# Fitting a minibinder to a face of helices and a loop

How does a small protein hold on to a surface where oily, polar and charged groups sit side by side? Covering the oily groups is generally favorable, but it can also strip water from their polar neighbors, which then need new partners. That is the problem posed by this site on the tumor necrosis factor alpha-induced protein 8-like protein from Neocopepoda.

Here is the target: MTADFKALDIGYEVQRSFANKFFSNKNVAKGLIDDTSAALLDELYRLVKIYTQSKKEAEKIVKNIIKISVKIGMLERSDKFSGNEKHALLNIQRNLRTVAMTLISFYQVDHTYDRNFLIRYVSDLQSDLKTLVKPHLTEKSLGRIDQVLDFFSNAQFLDSLYVPHKNQDAAKQMGVLMDLLNKCMEEGVL

And here is the starting minibinder: NAALVRRFYDLTDQAAANGDMEGLKQLIRDLFSELMAGNVDPDDFVVILKYILKALDYVDRQQQ

Structure prediction before any mutation:
């Protein structure tokens, strides 16, 4: 039942495809997506599927996250970023951790949810990601960034996660997701 | 701003000692405001927020 989406396998497939096109056909011996991140992405797929009621849309959104993440990871592993771009990537990583802690905090502490805070930080992240990858990746990849972050900055979606009585199944899945997100933070993956 | 970071720690300790759940929640809101205003950098934000969350958990367990 849950075997339809495997972020670990998808990540490896994206690595092989990207390596063939941009770095000559290199043997990809180590995956860029670790087991904890893969579990997080699999549960994110389930959350998006609950909200959209569409397997197809959920696969599209989470596959785009995987493609963006893997491509940035491959560029970093291959030392393709300039000094300024490495600094920008570090700043993106810091802001990702800020968003992650914010998501966990809003889930754990009632009456603290601030939609505008999330929308602002997700929008800044979207801009920073596009600026980072524009010299290295295609317009299609920029479109993937927009599709993902437009989805996650949508007010109705965010409210469905944090406002009680909007979507009970989504709210329960959010707990599973926040536990995995916290584990990613603790393990230094994120 | 080292003084602001210390203030958050001191206020968190004080609210936790008083069992002030609503005060701890307000400190979280204040911390978000300070981050948005640029007065707290992202690394300090994460550390302070974790500290407040631990204080909230402690107080919540004591009031069970």
């Amino acid at each position: 039942m849950t075997a339809d989406f495997k972020a670990l396998d998808i990540g490896y497939e994206v690595q092989r495809s990207f390596a063939n096109k941009f770095f000559s056909n290199k043997n990809v011996a180590k995956g860029l997506i670790d087991d904890t991140s893969a579990a997080l992405l699999d549960e994110l797929y389930r959350l998006v599927k609950i909200y959209t009621q569409s397997k197809k849309e959920a696969e599209k959104i989470v596959k785009n996250i995987i493609k963006i993440s893997v491509k940035i990871g491959m560029l970093e592993r291959s030392d393709k970023f300039s000094g300024n771009e490495k600094h920008a990537l570090l700043n993106i990583q810091r802001n990702l951790r800020t968003v992650a802690m914010t998501l966990i905090s809003f889930y754990q502490v009632d009456h603290t949810y601030d939609r505008n805070f999330l929308i602002r930080y997700v929008s800044d992240l979207q801009s920073d990601l596009k600026t980072l990858v524009k010299p290295h990746l295609t317009e299609k990849s920029l479109g993937r960034i927009d599709q993902v972050l437009d989805f996650f900055s949508n007010a109705q979606f965010l409210d469905s996660l944090y406002v009680p009585h909007k979507n009970q199944d989504a709210a329960k899945q959010m707990g599973v997701l926040m536990d995995l997100l916290n584990k990613c933070m603790e393990e230094g993956v994120l | 701003n080292a003084a602001l970071v210390r203030r958050f720690y001191d206020l968190t300790d004080q609210a936790a000692a008083n069992g002030d759940m609503e005060g701890l929640k307000q400190l979280i809101r204040d911390l978000f405001s300070e981050l948005m205003a640029g007065n707290v950098d992202p690394d300090d934000f994460v550390v302070i927020l974790k500290y407040i969350l631990k204080a909230l958990d402690y107080v919540d367990r004591q009031q069970q």

The structures and outcomes that follow are computed by a model, so take them as plausible predictions that no measurement has checked.

The binder has 64 residues, and any higher residue number belongs to the target. Binder helix 2 lies against the target's loop around Val109 and the aromatic rings of Phe106, Phe117 and Tyr121. Helix 3 runs from the target's Arg94 past Thr98, Met101 and Ser105. Each trial makes substitutions in the best design so far, the incumbent, and is ranked against it.

## Along the two contact helices

We begin with Leu35His/Val46Asp, which ranks lower than the incumbent. On helix 2, Leu35 rests against the target's Phe117 and Tyr121; histidine keeps the first contact and hydrogen-bonds to the tyrosine. On helix 3, Asp46 touches Met101 as valine does and adds a hydrogen bond to Thr98, while the binder's Met36 loses Arg120. The new bonds may not repay the cost of partly burying polar groups.

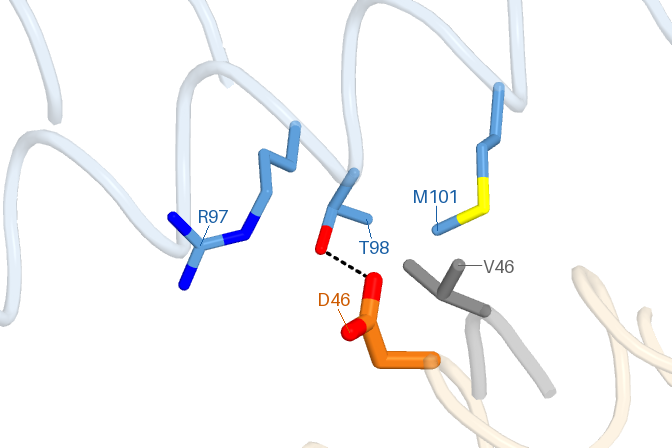
Val46Asp near Arg97, Thr98 and Met101, with the old side chain gray, the new one orange and the target's residues blue. Throughout, dashed lines are the polar contacts of just the one model drawn; only those that persist from model to model count as bonds in the text.

Asp43Glu also ranks lower. Either acid, here on helix 3, lies against the target's Arg94 and forms a salt bridge with it. The contacts do not explain the difference, though the longer side chain may be costlier to hold still.

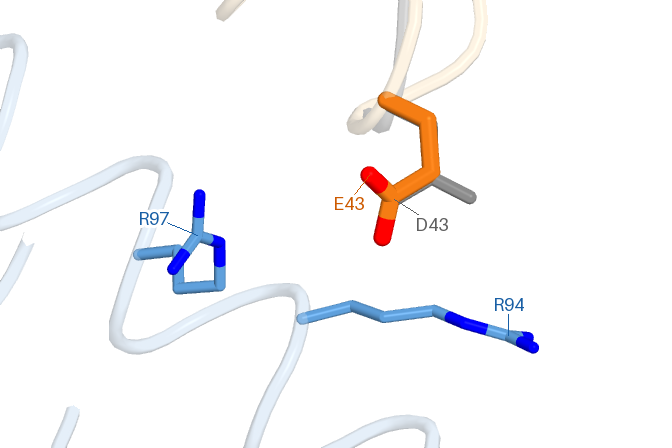
Asp43Glu beside the target's Arg94 and Arg97.

With Lys25Met, on helix 2, the design ranks lower. Methionine meets the target's Val109 just as lysine does, so the substitution gives up a positive charge and reaches nothing new. Perhaps that charge is useful near the target's acidic Asp110.

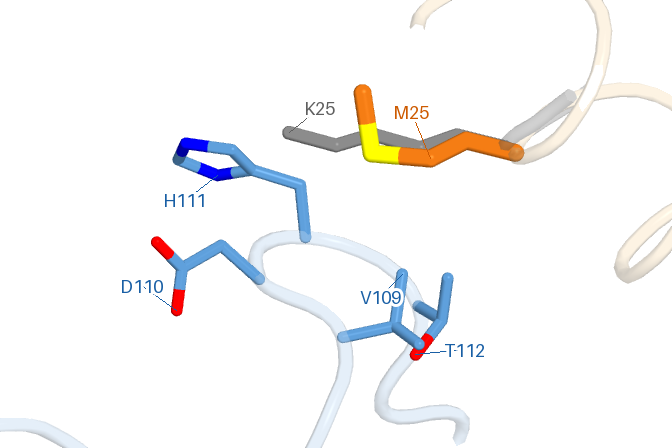
Lys25Met with the target's Val109, Asp110, His111 and Thr112.

Phe45Ser/Leu49Met ranks far lower. In the incumbent, these helix 3 residues cover the middle of the site, Phe45 against the target's Thr98 and Leu49 against Met101 and Ser105. The variant cannot be placed reliably on the target, so we have no new contacts to read. Lost hydrophobic packing is a reasonable guess.

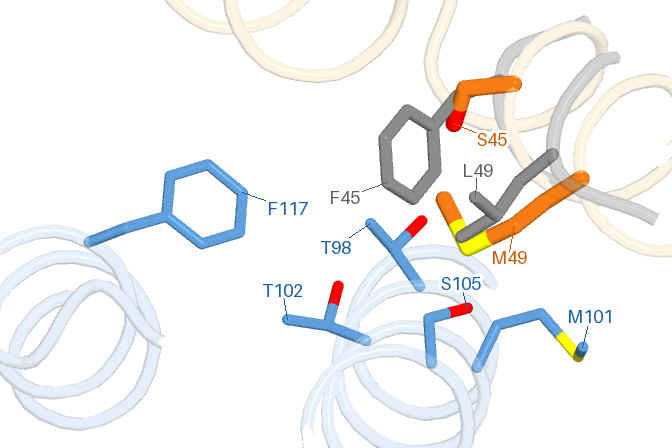
Phe45Ser/Leu49Met with the target's Thr98, Met101, Thr102, Ser105 and Phe117.

The pair Lys25Arg/Val46Phe comes out lower than the incumbent. Arginine keeps lysine's contact with the target's Val109, and phenylalanine keeps valine's with Met101 while extending to Met185. Touching more of the target is evidently not enough, and the contacts do not say which substitution is responsible.

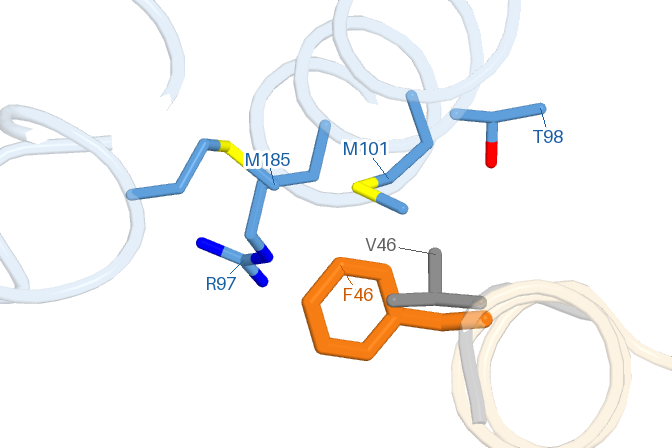
Val46Phe among the target's Arg97, Thr98, Met101 and Met185.

Next, Arg29His/Leu49Asn ranks far lower. It replaces a helix 2 arginine that hydrogen-bonds to the backbone of the target's His111, along with the leucine over Met101 and Ser105. No trustworthy arrangement of the complex emerges. Histidine may be too short, or asparagine too polar for a place beside methionine.

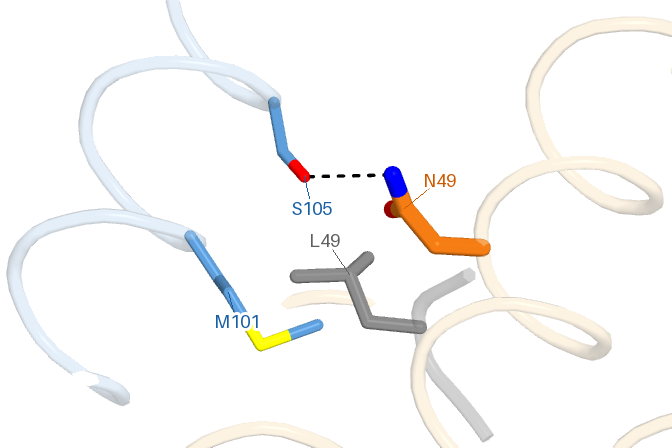
Leu49Asn with the target's Met101 and Ser105.

## The Val109 loop and the helical face beside it

Leu56Val ranks higher and becomes the incumbent. Both side chains reach from helix 3 to the target's Val109, and the differences appear elsewhere. The binder's Lys25 gains a hydrogen bond to the backbone of Asp110 and a contact with Thr112, while its Phe32 leaves Thr102. The smaller residue may let the binder settle differently against the loop.

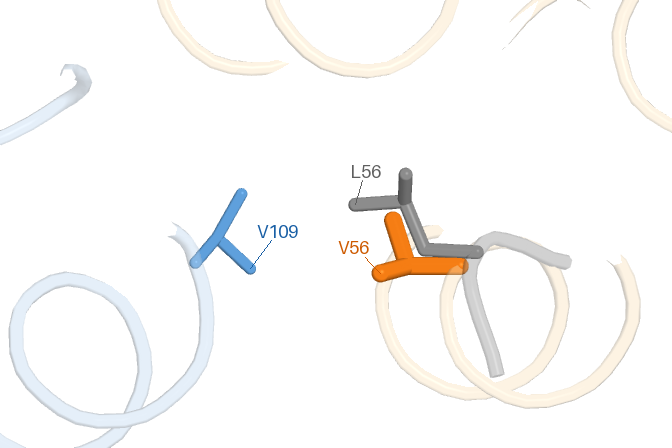
Leu56Val next to the target's Val109.

On that background, Arg29Phe/Phe45Leu ranks far lower. Position 29 trades its hydrogen bond to the target's His111 backbone for contact with Thr112, and leucine takes over the contact with Thr98. Elsewhere, the binder's Phe32 regains Thr102, Leu53 meets Gln108 and forms a backbone hydrogen bond with it, and Met36 loses Tyr121. The missing arginine or the reduced bulk at 45 could outweigh those gains.

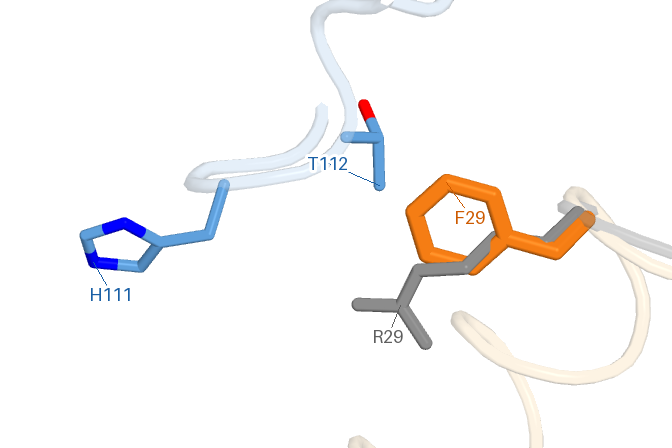
Arg29Phe beside the target's His111 and Thr112.

Asp43Phe/Val56Ile likewise falls far lower in the ranking. It removes the acid paired with the target's Arg94 and enlarges the valine against Val109. The model is unsure where this binder sits, so a lost salt bridge and crowding at the loop are both only possibilities.

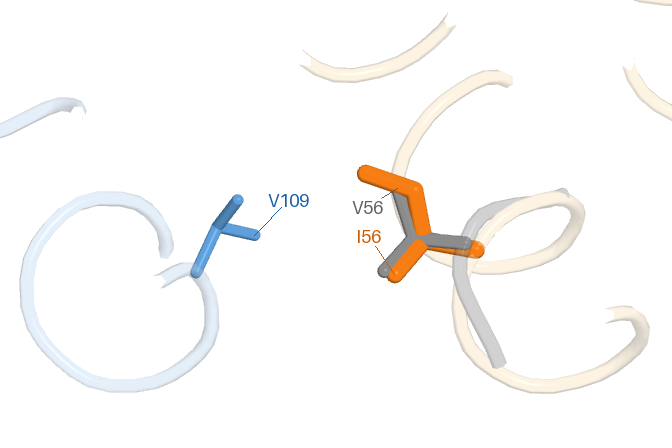
Val56Ile with the target's Val109.

For Leu35Val/Leu49Gln, the rank is again far lower. Valine preserves leucine's contacts with the target's Phe117 and Tyr121. Glutamine stays on Met101 and Ser105 and adds a hydrogen bond to the serine, and the binder's Phe32 regains Thr102. These contacts offer little explanation. Position 49 may need a nonpolar group of leucine's shape, although every replacement so far comes with a second substitution.

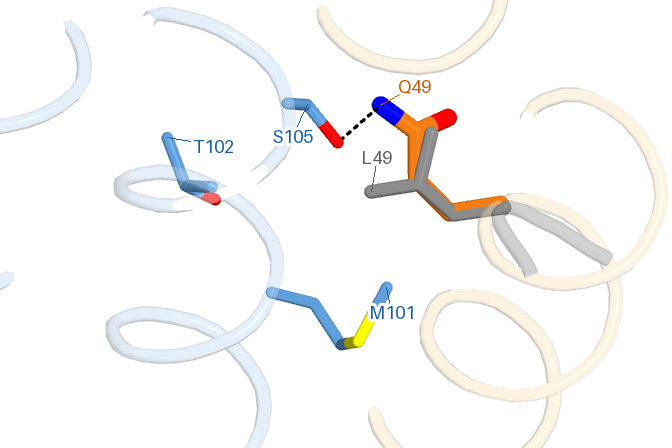
Leu49Gln facing the target's Met101, Thr102 and Ser105.

Phe32Arg/Asp60Arg ranks higher, and both substitutions join Val56 in the incumbent. On helix 2, Arg32 keeps phenylalanine's contacts with the target's Phe106 and Phe117, adding a hydrogen bond to the Thr112 backbone and a salt bridge with Asp114. On helix 3, Asp60 has no lasting partner, whereas Arg60 hydrogen-bonds to the backbone of Gln108. Arginine plausibly suits position 32 because its hydrocarbon stem can lie along rings while its tip reaches an acid, but the credit belongs to the pair.

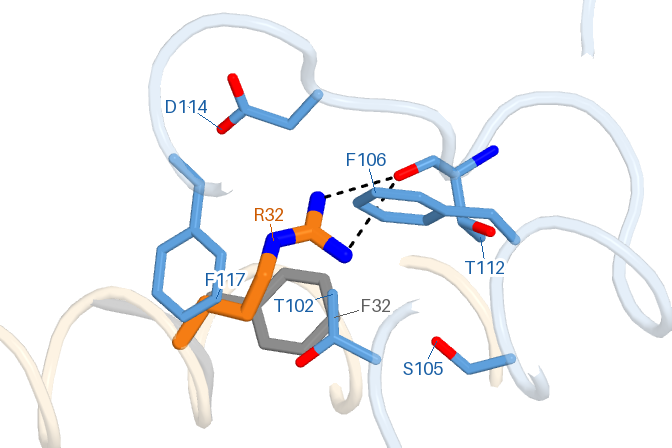
Phe32Arg among target residues including Phe106, Thr112, Asp114 and Phe117.

Ile28Met ranks higher still and is carried forward. Like isoleucine, this helix 2 methionine touches the target's Val109 and Thr112, and it also reaches Ser105. The binder's Arg29 loses its bond to the His111 backbone, and Met36 loses Tyr121. A longer, flexible chain seems to fill this space well enough to offset both losses.

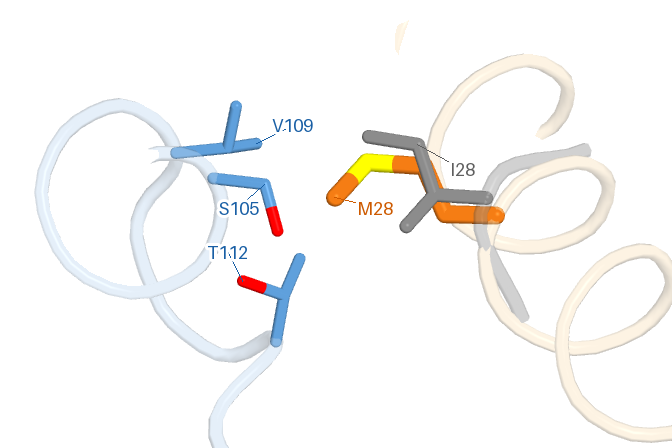
Ile28Met with the target's Ser105, Val109 and Thr112.

## The edges, at Arg94 and around the loop

Asp41Trp ranks about level, so the incumbent stays. Asp41, in a binder loop, forms a salt bridge with the target's Arg94. Tryptophan finds no consistent contact, and the binder's Met36 loses Arg120. The bridge may be dispensable because Asp43 also pairs with Arg94.

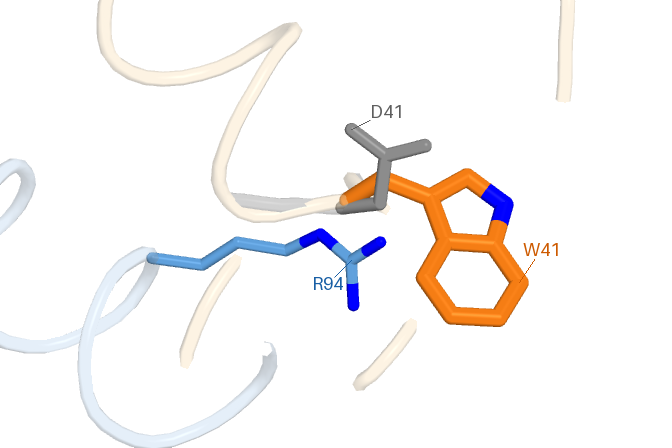
Asp41Trp near the target's Arg94.

Pro42Ala leaves the ranking essentially unchanged and is not kept. At the start of helix 3, either residue leans on the target's Arg94, which suggests that this contact does not require proline's ring.

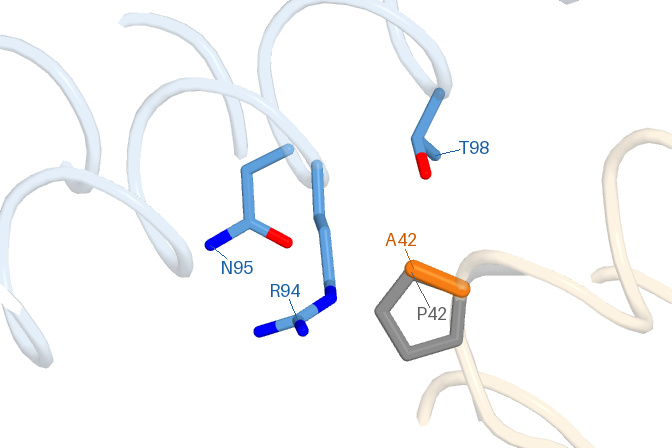
Pro42Ala with the target's Arg94, Asn95 and Thr98.

Lys25Tyr ranks lower. Tyrosine retains lysine's contacts with the target's Val109 and Thr112 and adds His111, but the hydrogen bond to the Asp110 backbone disappears, and the binder's Met28 loses Ser105. Taken with the methionine variant, this suggests that the loop prefers a slender, positively charged partner here.

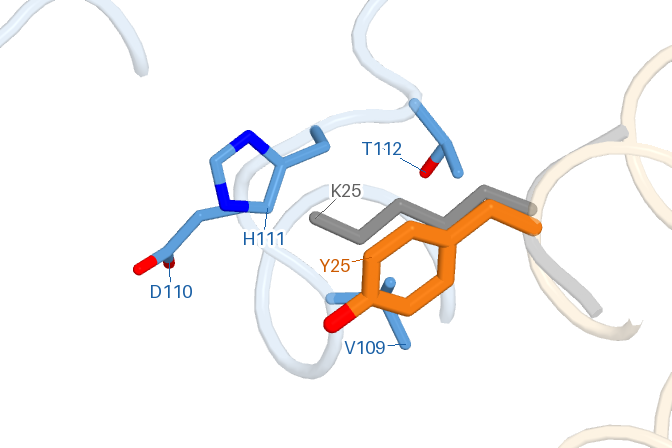
Lys25Tyr beside the target's Val109, Asp110, His111 and Thr112.

Arg60Asn ranks about the same, and the incumbent keeps its arginine. Asparagine gives up the bond to the target's Gln108 backbone and has no steady partner, so that bond appears to matter little. The earlier paired gain could therefore reflect Arg32, the removal of Asp60, or both.

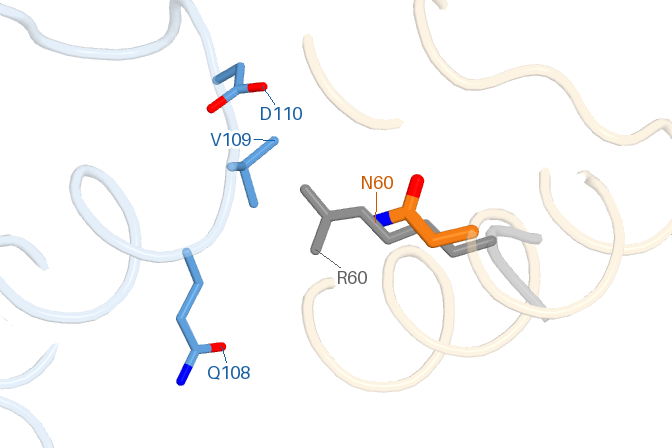
Arg60Asn with the target's Gln108, Val109 and Asp110.

## The interface as a whole

The best design in the series carries Ile28Met/Phe32Arg/Leu56Val/Asp60Arg. It ranks far higher than the start, and its interface is predicted with confidence.

Its sequence is: NAALVRRFYDLTDQAAANGDMEGLKQLMRDLRSELMAGNVDPDDFVVILKYILKAVDYVRRQQQ

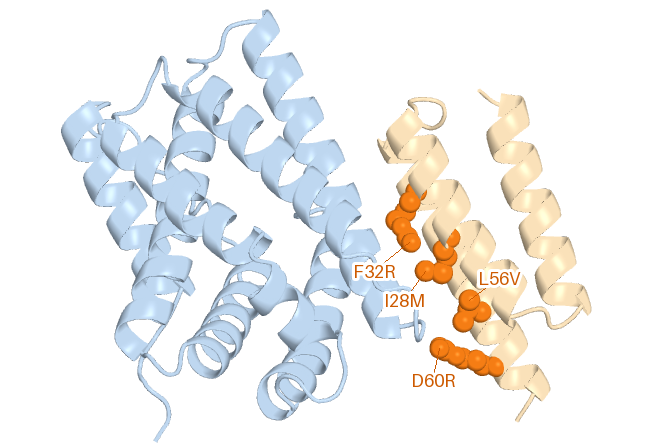
The whole final complex, with the target pale blue, the binder pale orange and the side chains that differ from the start as orange spheres.

So what does this target want? In the middle of the site, the predictions favor nonpolar cover: the binder's Phe45, Val46, Leu49 and Leu53 along the target's Thr98, Met101 and Ser105, with Leu35 and Met36 against Phe117. The evidence here comes from paired substitutions, and positions 36 and 53 are untested.

Around the target's loop, they favor lysine at binder position 25, a flexible methionine at 28 and a compact valine at 56, each supported by a single substitution. The best design also has arginine at 32, spanning the aromatic patch and Asp114. Opposite Arg94, the short aspartate at 43 is preferred to glutamate, while positions 41, 42 and 60 tolerate the alternatives tried.

The predictions argue against putting polar residues in the central patch, even when they offer a hydrogen bond, and against trading Lys25 for an uncharged side chain. Replacing Arg29 or Phe45, or removing the charge of Asp43, also calls for caution, since every pair that does so ranks far lower.